The target was a DUF7768 domain-containing protein from the Terrabacteria group.

Target sequence: MTTTATLDYGIPRLNEKGYRDPTAYKALKLVQQAEFGHRPLTYICSPYSGDIEANTKTAQDLSAYAVQCRKIPLAPHLLFPQFMNDGDVWERELAMHFNRVLLSKCEAMWVYTPRVSKGMRLEIEWAHQLDIPISYFDHNFEEVCLDD

Starting binder, a nanobody numbered sequentially along its chain: QVQLQESGGGLVMTGGSLRLSCAVSGRSLSNYPMAWFRQAPGKEREFVSGMDWDGSSTYSADSVKDRFTISRDKTKNTVYLQMNSLKPEDTAVYYCAAALVKYFSLYELPKMYAYWGQGTQVTVSS

Predicted starting complex, target first:
Amino acid sequence: MTTTATLDYGIPRLNEKGYRDPTAYKALKLVQQAEFGHRPLTYICSPYSGDIEANTKTAQDLSAYAVQCRKIPLAPHLLFPQFMNDGDVWERELAMHFNRVLLSKCEAMWVYTPRVSKGMRLEIEWAHQLDIPISYFDHNFEEVCLDD
Amino acid sequence: QVQLQESGGGLVMTGGSLRLSCAVSGRSLSNYPMAWFRQAPGKEREFVSGMDWDGSSTYSADSVKDRFTISRDKTKNTVYLQMNSLKPEDTAVYYCAAALVKYFSLYELPKMYAYWGQGTQVTVSS
């Protein structure tokens, strides 16, 4: 199997002699980043419980807007409910643990402010603890200041 | 790089018709939701009509429903807005817009659209 494809996200860390080559790796990474640009991994914080259909559409729309803003959206509540039971206390707690782990990998959090659930307040508190910058958005996706 | 260029605007009498065109260059239309917006002097940009990424569904603002029809021609990479029964209230600069992503539900929100044309003026006189 060959892995010599061009800059398709498979940048080797080892040179032809099998040693690490951080200078070559960094140079190739910069070329790839210039082609696509760096896009921060951005946690999408929006409601899920209640009107699940409407809340799922909100999460999808905010995620789509994040893509347009050149972010990498991460919306765990678009993923985990597809195969985990939100009505089961243990599975819900496990999913919240997954969310915290995923948030710890993010560079930013985007919060949908019109409906802030208890789960969202916990996620916001986690972002503060992790020193992750938070942006707040109204129902038209205009960024707002929450000084209340 | 995607570029959108509107054409077909102009002066028309009340009750008349116009067809706006939006030529898309840089990439194929086949995977982009498309929309028309308009902006009258002193007003915010408002949604007119749009279509999903494959053209299977179209949407229109209530104020233009049954009078305006959005369509596309994939071979010419062009989106159209057929405007019938024009009213003075339809006077505005009309903008073509394209989304970067395939799926979203807030199709009336300008922020959901990544690419915009320069606009074409439509003036409806009494």

Every structure and outcome described here was a computed prediction about the interface, and none was measured in a laboratory.

## Round 1: Leu109Phe

Leu109Phe was predicted to bind worse than the parent sequence, meaning the best design so far, which here was the starting nanobody. Leu109, in the binder's CDR3 loop, had rested against target loop residues Asn140 and Phe141. With phenylalanine there, the binder could not be placed reliably on the target. Both side chains are hydrophobic, so the rigid, bulkier ring may have been a poorer match in shape. The mutation was dropped.

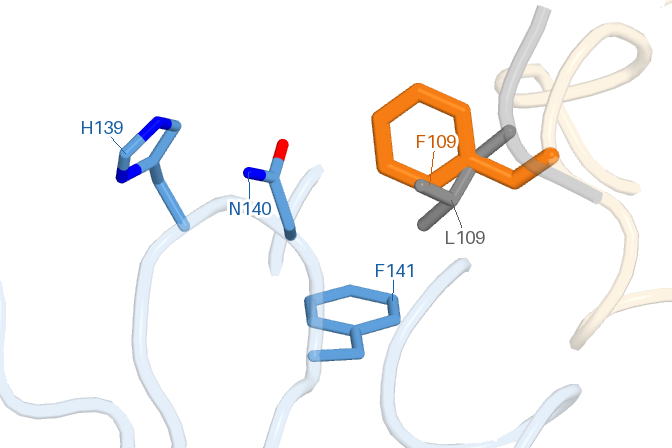
Leu109Phe beside target His139, Asn140 and Phe141, with the old side chain in gray, the new one in orange and target residues in blue. Here and below, any dashes link polar atoms that lie close in one sampled model; the description keeps to bonds found in a majority of the models.

## Round 2: Leu100Ser

In the model, Leu100Ser appeared to leave the binder no better or worse at binding. CDR3 residue Leu100 had only grazed Val67 and Gln68 on a target helix, and the smaller serine still brushed Gln68. Such light contact probably contributed little, which would explain why a polar replacement was tolerated. The parent sequence kept its leucine.

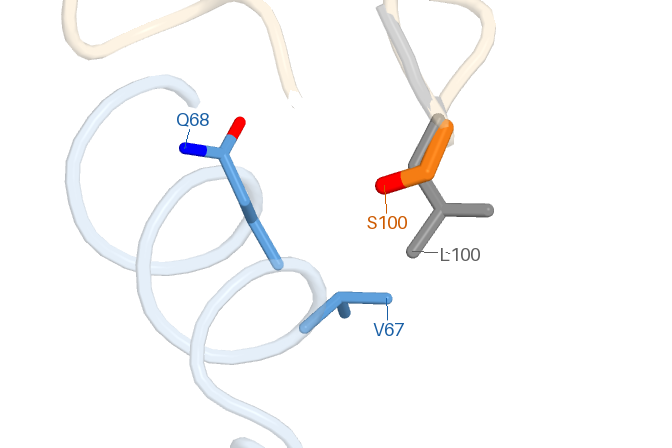
Leu100Ser near target Val67 and Gln68.

## Round 3: Ser105Glu

The Ser105Glu variant looked, in prediction, like a far worse binder than the parent sequence. Ser105 in CDR3 had leaned on target Lys57 and hydrogen-bonded to target Asp61 through both its side chain and its backbone. The variant gave no dependable binding arrangement. A serine hydroxyl can donate a hydrogen bond to aspartate, whereas a charged glutamate cannot and would probably be repelled. The mutation was discarded.

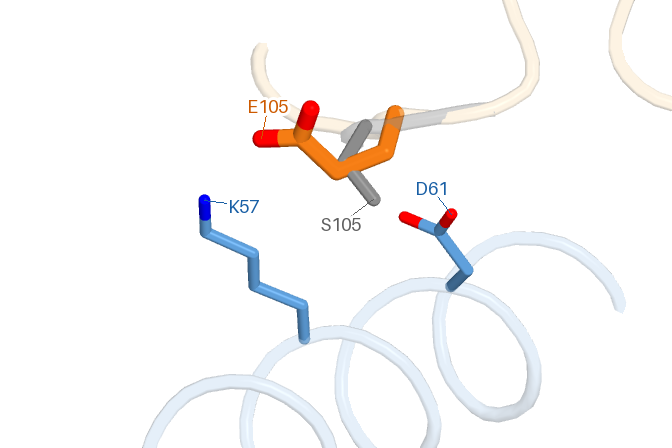
Ser105Glu with target Lys57 and Asp61.

## Round 4: Tyr103Ile

The binder was altered by Tyr103Ile, and its modelled grip on the target stayed about as it was. Tyr103 in CDR3 had skimmed target Ala64, while isoleucine skimmed target Asp61.

Other binder residues adjusted. Phe104 gained packing on target Gln60 and a backbone hydrogen bond to Asp61, and Lys111 gained a hydrogen bond to the backbone of target Phe141. Meanwhile, Leu109 stopped packing on Phe141, and Lys111 on target Glu142. These shifts may have cancelled out. Tyrosine was retained.

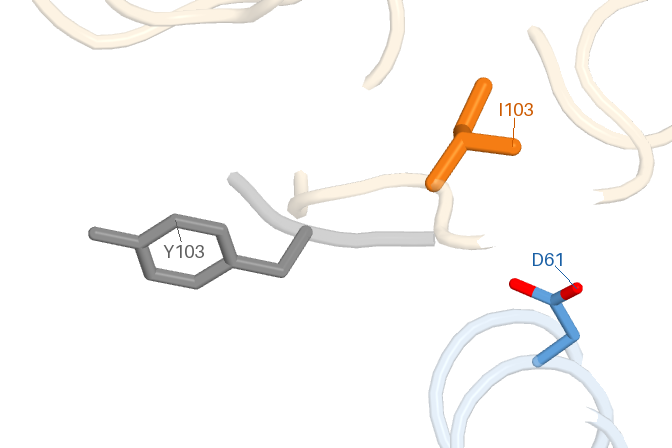
Tyr103Ile near target Asp61.

## Round 5: Met112Asn

With Met112Asn, binding was expected to fall sharply relative to the parent sequence. The CDR3 methionine had lain against Asp61 and Tyr65 on the target helix and Phe141 on the target loop, bridging the two elements. No trustworthy complex emerged with asparagine. A long, flexible, nonpolar side chain suits the space beside aromatic rings, and a short polar amide probably left it poorly filled. Methionine stayed.

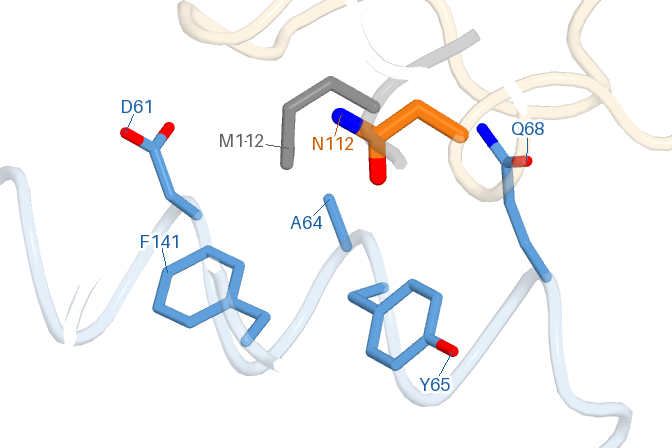
Met112Asn among target Asp61, Ala64, Tyr65, Gln68 and Phe141.

## Round 6: Leu109Pro

Leu109Pro, set against the parent sequence, came out worse in predicted binding. Leucine had covered target Asn140 and Phe141, but the proline variant had no well-defined position on the target. Proline has less reach and constrains the backbone, so it may have both lost that packing and disturbed CDR3. It was not kept.

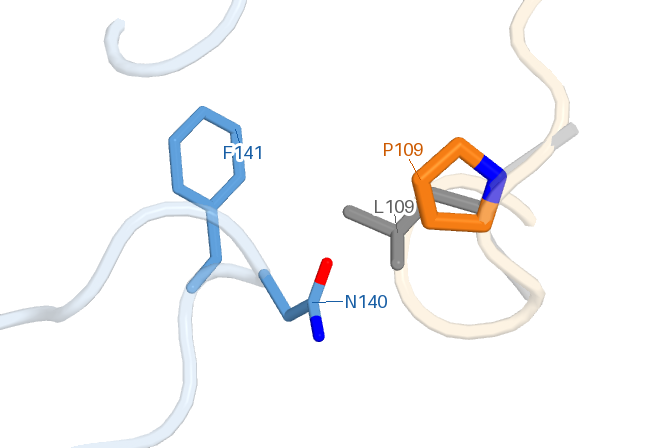
Leu109Pro laid onto the earlier design's pose, beside target Asn140 and Phe141.

## Round 7: Val101Leu, Ser105Arg, Leu109Phe and Tyr113Asp

In the model, Val101Leu, Ser105Arg, Leu109Phe and Tyr113Asp together appeared to make binding far worse. All four CDR3 positions had touched the target: Val101 at Ala64 and Val67, Ser105 at Lys57 and Asp61, Leu109 at Asn140 and Phe141, and Tyr113 through a backbone hydrogen bond to Gln68.

The variant could not be positioned with confidence. Leu109Phe had already been unfavorable alone, but the share of the loss due to each mutation could not be separated. None was carried forward.

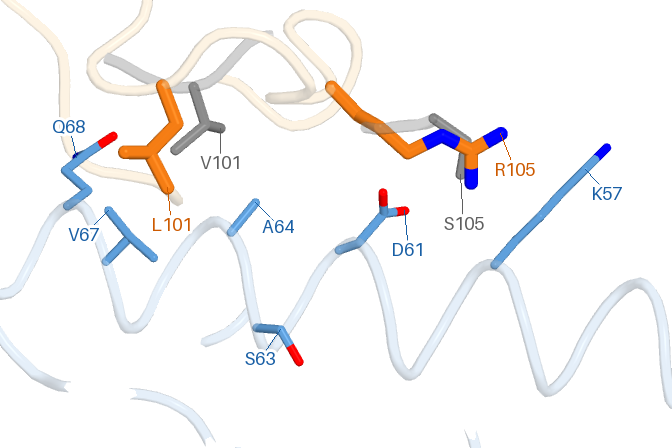
Val101Leu and Ser105Arg laid onto the earlier design's pose, with target Lys57, Asp61, Ser63, Ala64, Val67 and Gln68.

## Round 8: Ser105Asn

The Ser105Asn variant looked like a better binder than the parent sequence in the prediction. Asparagine preserved serine's packing on target Lys57 and its side-chain and backbone hydrogen bonds to Asp61. It also packed against Asp61 and formed a hydrogen bond to target Gln60.

The neutral amide reaches farther than a hydroxyl and can both donate and accept hydrogen bonds, which probably suited this polar stretch of helix. The gain came even though binder Tyr113 and Ala114 lost their backbone hydrogen bonds to target Gln68. This variant became the parent sequence.

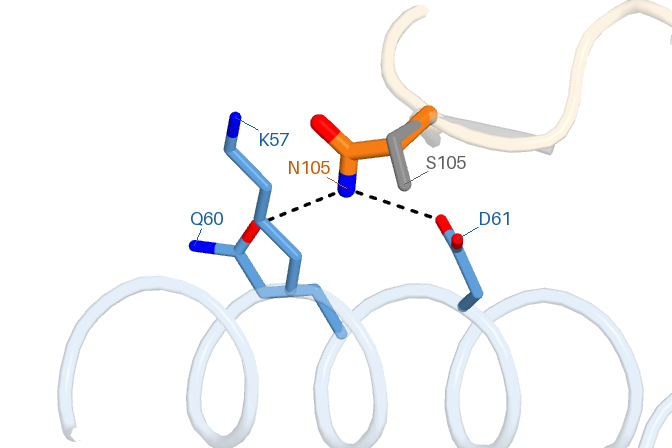
Ser105Asn with target Lys57, Gln60 and Asp61.

## Round 9: Lys102Arg

Lys102Arg was introduced, and the binder's predicted hold on the target tightened. Neither lysine nor arginine at this CDR3 position made lasting contact with the target, and both carry a positive charge. The contacts did not explain the gain, though an effect on the loop's own shape was possible. Arg102 joined Asn105 in the parent sequence.

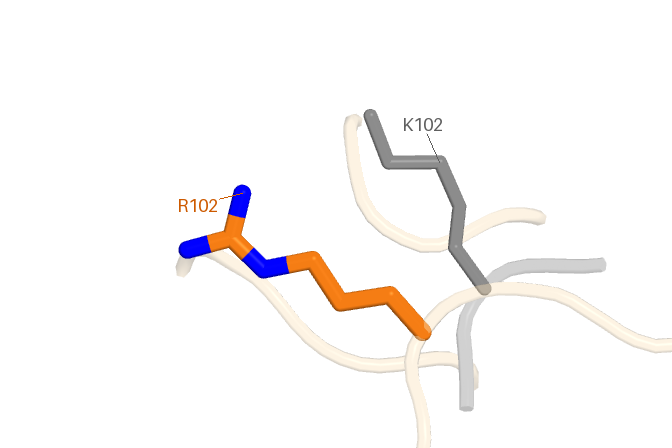
Lys102Arg, with no target residue close enough to be drawn.

## Round 10: Phe104Trp

Once Phe104Trp was made, binding was expected to drop far below that of the parent sequence. Phe104 in CDR3 had made only glancing contact with target Asp61 and Ala64, yet the tryptophan variant yielded no credible complex. The larger ring system may have crowded the helix or displaced neighboring Asn105. Light contact evidently did not guarantee spare room, and phenylalanine stayed.

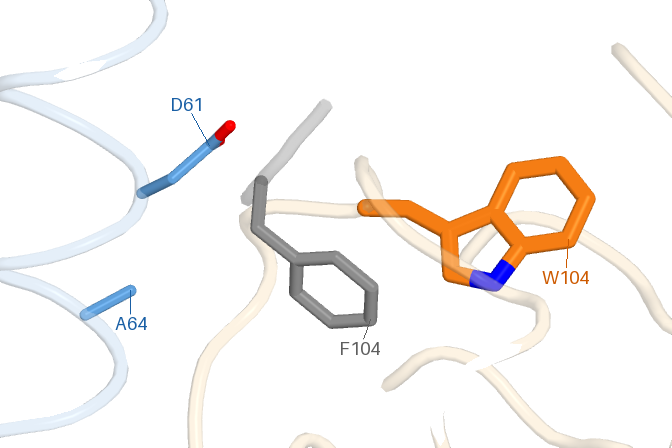
Phe104Trp near target Asp61 and Ala64.

## Round 11: Leu109Thr

For Leu109Thr, the computed comparison with the parent sequence showed weaker binding. Where leucine had packed on target Asn140 and Phe141, threonine only brushed Asn140. Binder Lys111 also lost its packing on Phe141.

Threonine was probably too short and polar to cover this patch. Together with the phenylalanine and proline results, this suggested that the position depended on leucine's particular size and shape. The mutation was set aside.

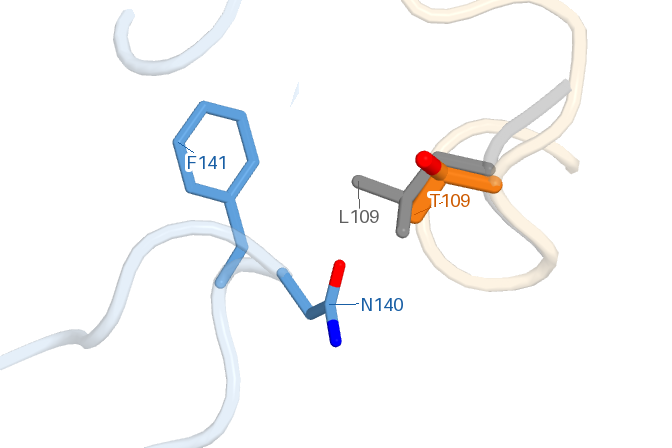
Leu109Thr beside target Asn140 and Phe141.

## Round 12: Leu106Arg

In the model, Leu106Arg appeared to improve binding. Leu106 in CDR3 had packed on target Asp61 and Phe141 and made a backbone hydrogen bond to Asp61. Arginine kept the Asp61 contacts and gave up Phe141, while hydrogen-bonding to target Asn140 and the backbone of target His139. Binder Asn105 also gained a hydrogen bond to the backbone of target Lys57.

Arginine's long stem ends in a group rich in hydrogen-bond donors, which probably let it reach polar parts of the target loop that leucine could not use. The mutation entered the parent sequence.

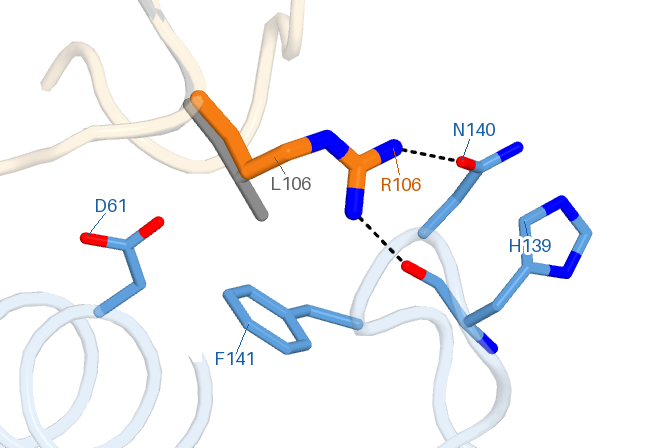
Leu106Arg with target Asp61, His139, Asn140 and Phe141.

## Round 13: Met112Ile

The Met112Ile variant was modelled as a worse binder than the parent sequence. Methionine at this stage packed on target Asp61 and Phe141. Isoleucine did the same and added a backbone hydrogen bond to target Gln68, so the contacts alone did not account for the decline. Its shorter, branched side chain may have fitted less snugly. It cost less than the polar asparagine had, but methionine was retained.

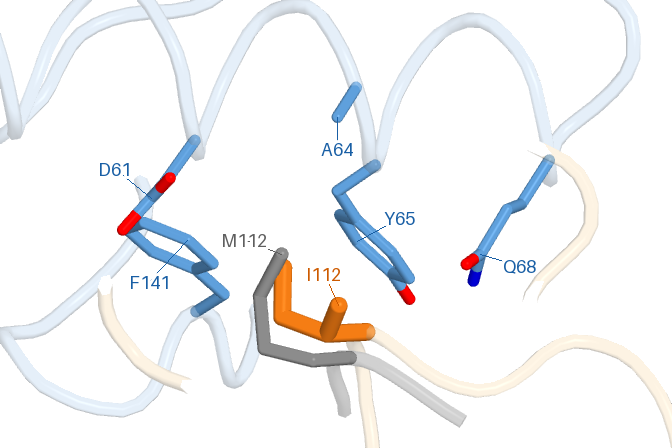
Met112Ile among target Asp61, Ala64, Tyr65, Gln68 and Phe141.

## Round 14: Val101Leu, Arg106Ile, Leu109Tyr and Tyr113Ser

The binder received Val101Leu, Arg106Ile, Leu109Tyr and Tyr113Ser, and its predicted grip loosened greatly. In the parent sequence, Val101 had sat on target Ala64 and Val67, Arg106 had linked Asp61 with His139 and Asn140, Leu109 had covered Asn140 and Phe141, and Tyr113 had been close to Gln68.

No reliable placement was found for the variant. Isoleucine could not supply arginine's side-chain hydrogen bonds, and tyrosine put an aromatic ring back at position 109. Either might have contributed, but no mutation was isolated, and all were dropped.

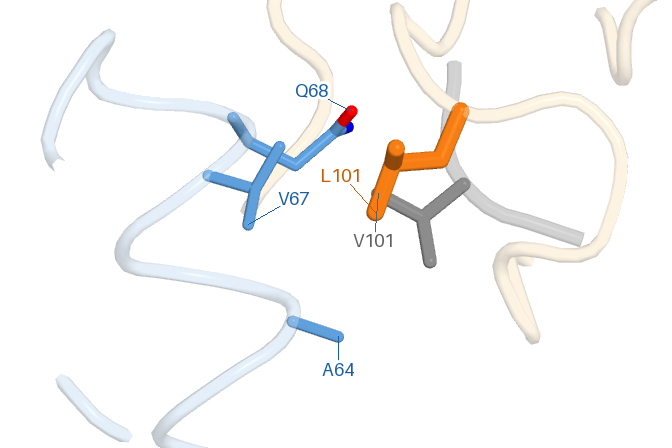
Val101Leu near target Ala64, Val67 and Gln68.

## Round 15: Asp52Asn, Ser57Lys, Tyr107Leu and Glu108Ser

With Asp52Asn and Ser57Lys in the binder's CDR2, and Tyr107Leu and Glu108Ser in its CDR3, binding was expected to increase relative to the parent sequence. None of these positions touched the target consistently before or after. Elsewhere, binder Met112 gained packing on target Ala64 and Tyr65, while Arg106 stopped packing on Asp61.

The set made the binder more positive, which may have suited a site containing Asp61 and Glu142, or it may have helped CDR3 settle differently. No single mutation could be credited, and all four passed into the parent sequence.

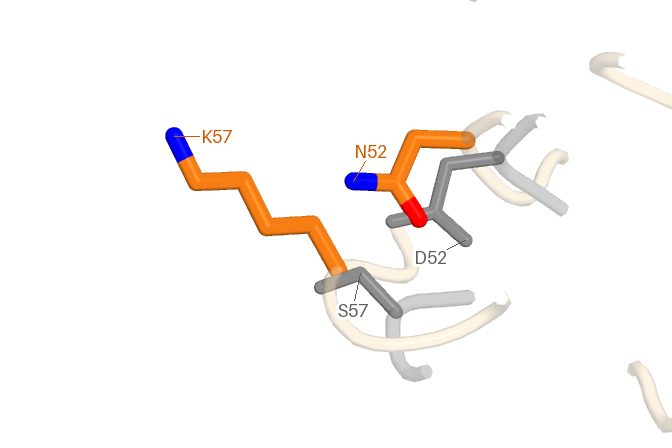
Asp52Asn and Ser57Lys, with no target residue close enough to be drawn.

## Round 16: Asn105Asp

Asn105Asp, compared with the parent sequence, was far worse in computed binding. Aspartate still packed on target Lys57 and kept the backbone hydrogen bond to Asp61. However, it lost asparagine's packing on Asp61 and its side-chain hydrogen bonds to Gln60, Asp61 and the Lys57 backbone.

Binder Phe104 gained packing on Asp61, and Arg106 gained a salt bridge to Asp61 and a hydrogen bond to target Tyr112, but these did not compensate. Because asparagine and aspartate are nearly the same shape, the likely cause was trading a hydrogen-bond donor for a negative charge beside Asp61, echoing Ser105Glu. Asparagine stayed.

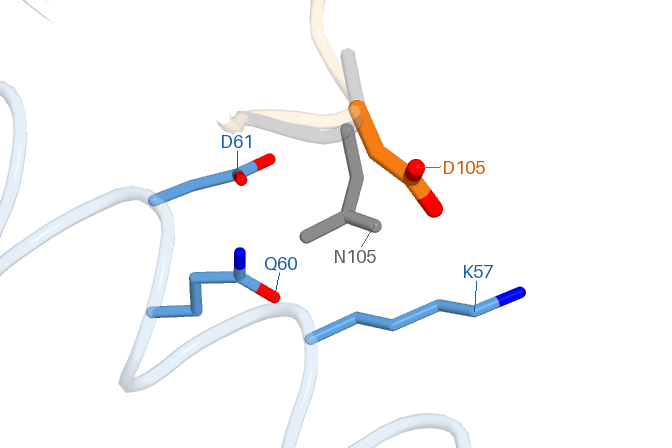
Asn105Asp with target Lys57, Gln60 and Asp61.

## Round 17: Tyr113Phe

In the model, Tyr113Phe appeared to weaken binding. Both rings at this CDR3 position made only faint contact with target Gln68, and binder Arg106 regained its packing on target Asp61. The contacts offered no explanation for the loss. The tyrosine hydroxyl may have supported the binder's own structure, and it was kept.

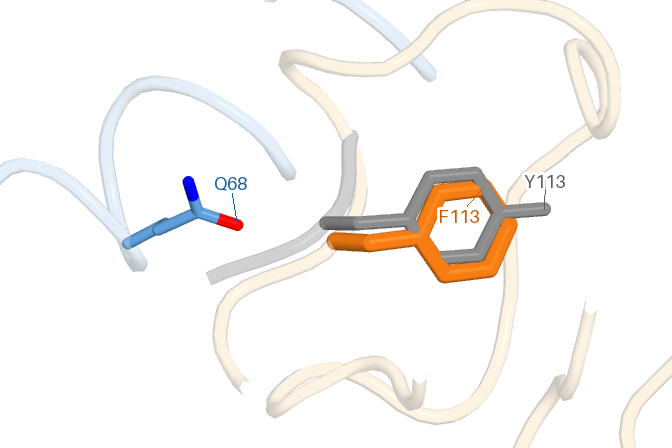
Tyr113Phe near target Gln68.

## Round 18: Tyr103Phe, Phe104Ser, Asn105Ser and Leu109Pro

The variant carrying Tyr103Phe, Phe104Ser, Asn105Ser and Leu109Pro was predicted to be a much poorer binder than the parent sequence. Tyr103 had grazed target Ala64, and Phe104 had grazed Asp61 and Ala64. Asn105 had hydrogen-bonded along the helix, and Leu109 had rested on Asn140 and Phe141.

The variant found no convincing position on the target. It undid the favorable Ser105Asn and repeated the unfavorable Leu109Pro, so both plausibly contributed, while the effects at positions 103 and 104 remained unknown. The set was discarded.

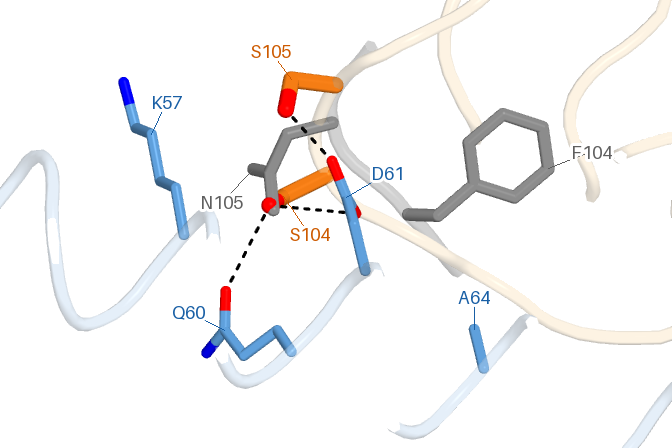
Asn105Ser and Phe104Ser with target Lys57, Gln60, Asp61 and Ala64.

## The final design

The best design was the parent sequence established in round 15. It carried Asp52Asn, Ser57Lys, Lys102Arg, Ser105Asn, Leu106Arg, Tyr107Leu and Glu108Ser. It was predicted to bind far better than the starting nanobody, with a confidently modelled interface.

Final sequence: QVQLQESGGGLVMTGGSLRLSCAVSGRSLSNYPMAWFRQAPGKEREFVSGMNWDGSKTYSADSVKDRFTISRDKTKNTVYLQMNSLKPEDTAVYYCAAALVRYFNRLSLPKMYAYWGQGTQVTVSS

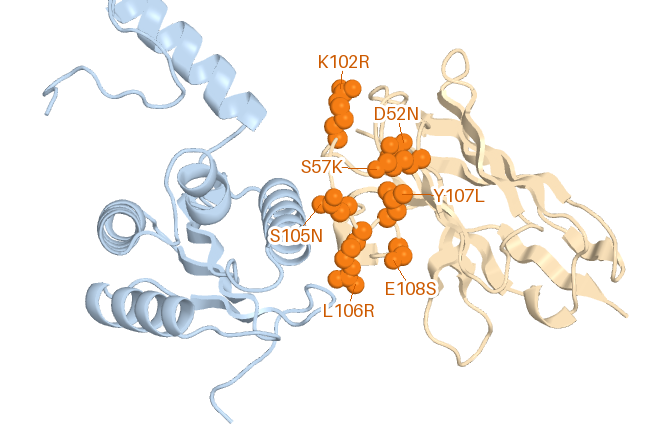
The whole final complex, with the target in pale blue, the binder in pale orange and side chains that differ from the start as orange spheres.

## What the target wanted from a binder

The predictions favored a CDR3 that spanned the target's helix from Lys57 to Gln68 and its loop from His139 to Glu142. On the polar side, they preferred a compact, neutral hydrogen-bond donor at binder position 105, with asparagine engaging target Lys57, Gln60 and Asp61. At 106 they preferred arginine, long enough to reach target His139 and Asn140.

For packing, they favored leucine at 109 against target Asn140 and Phe141, and flexible methionine at 112 against Asp61, Ala64, Tyr65 and Phe141. Binder Val101 packed on target Ala64 and Val67, while Lys111 lay along Tyr65 and Phe141 and formed a salt bridge with Glu142, though neither was varied alone. Binder Leu100 and Ala114 rested on target Gln68. Away from the contacts, Arg102 and the round 15 set were favored for uncertain reasons.

The predictions argued most strongly against a negative charge at 105, tryptophan at 104 and a short polar residue such as asparagine at 112. They also disfavored phenylalanine, proline or threonine at 109, isoleucine at 112 and removal of the Tyr113 hydroxyl. Positions 100 and 103 each tolerated the substitution tried alone there, without a predicted gain.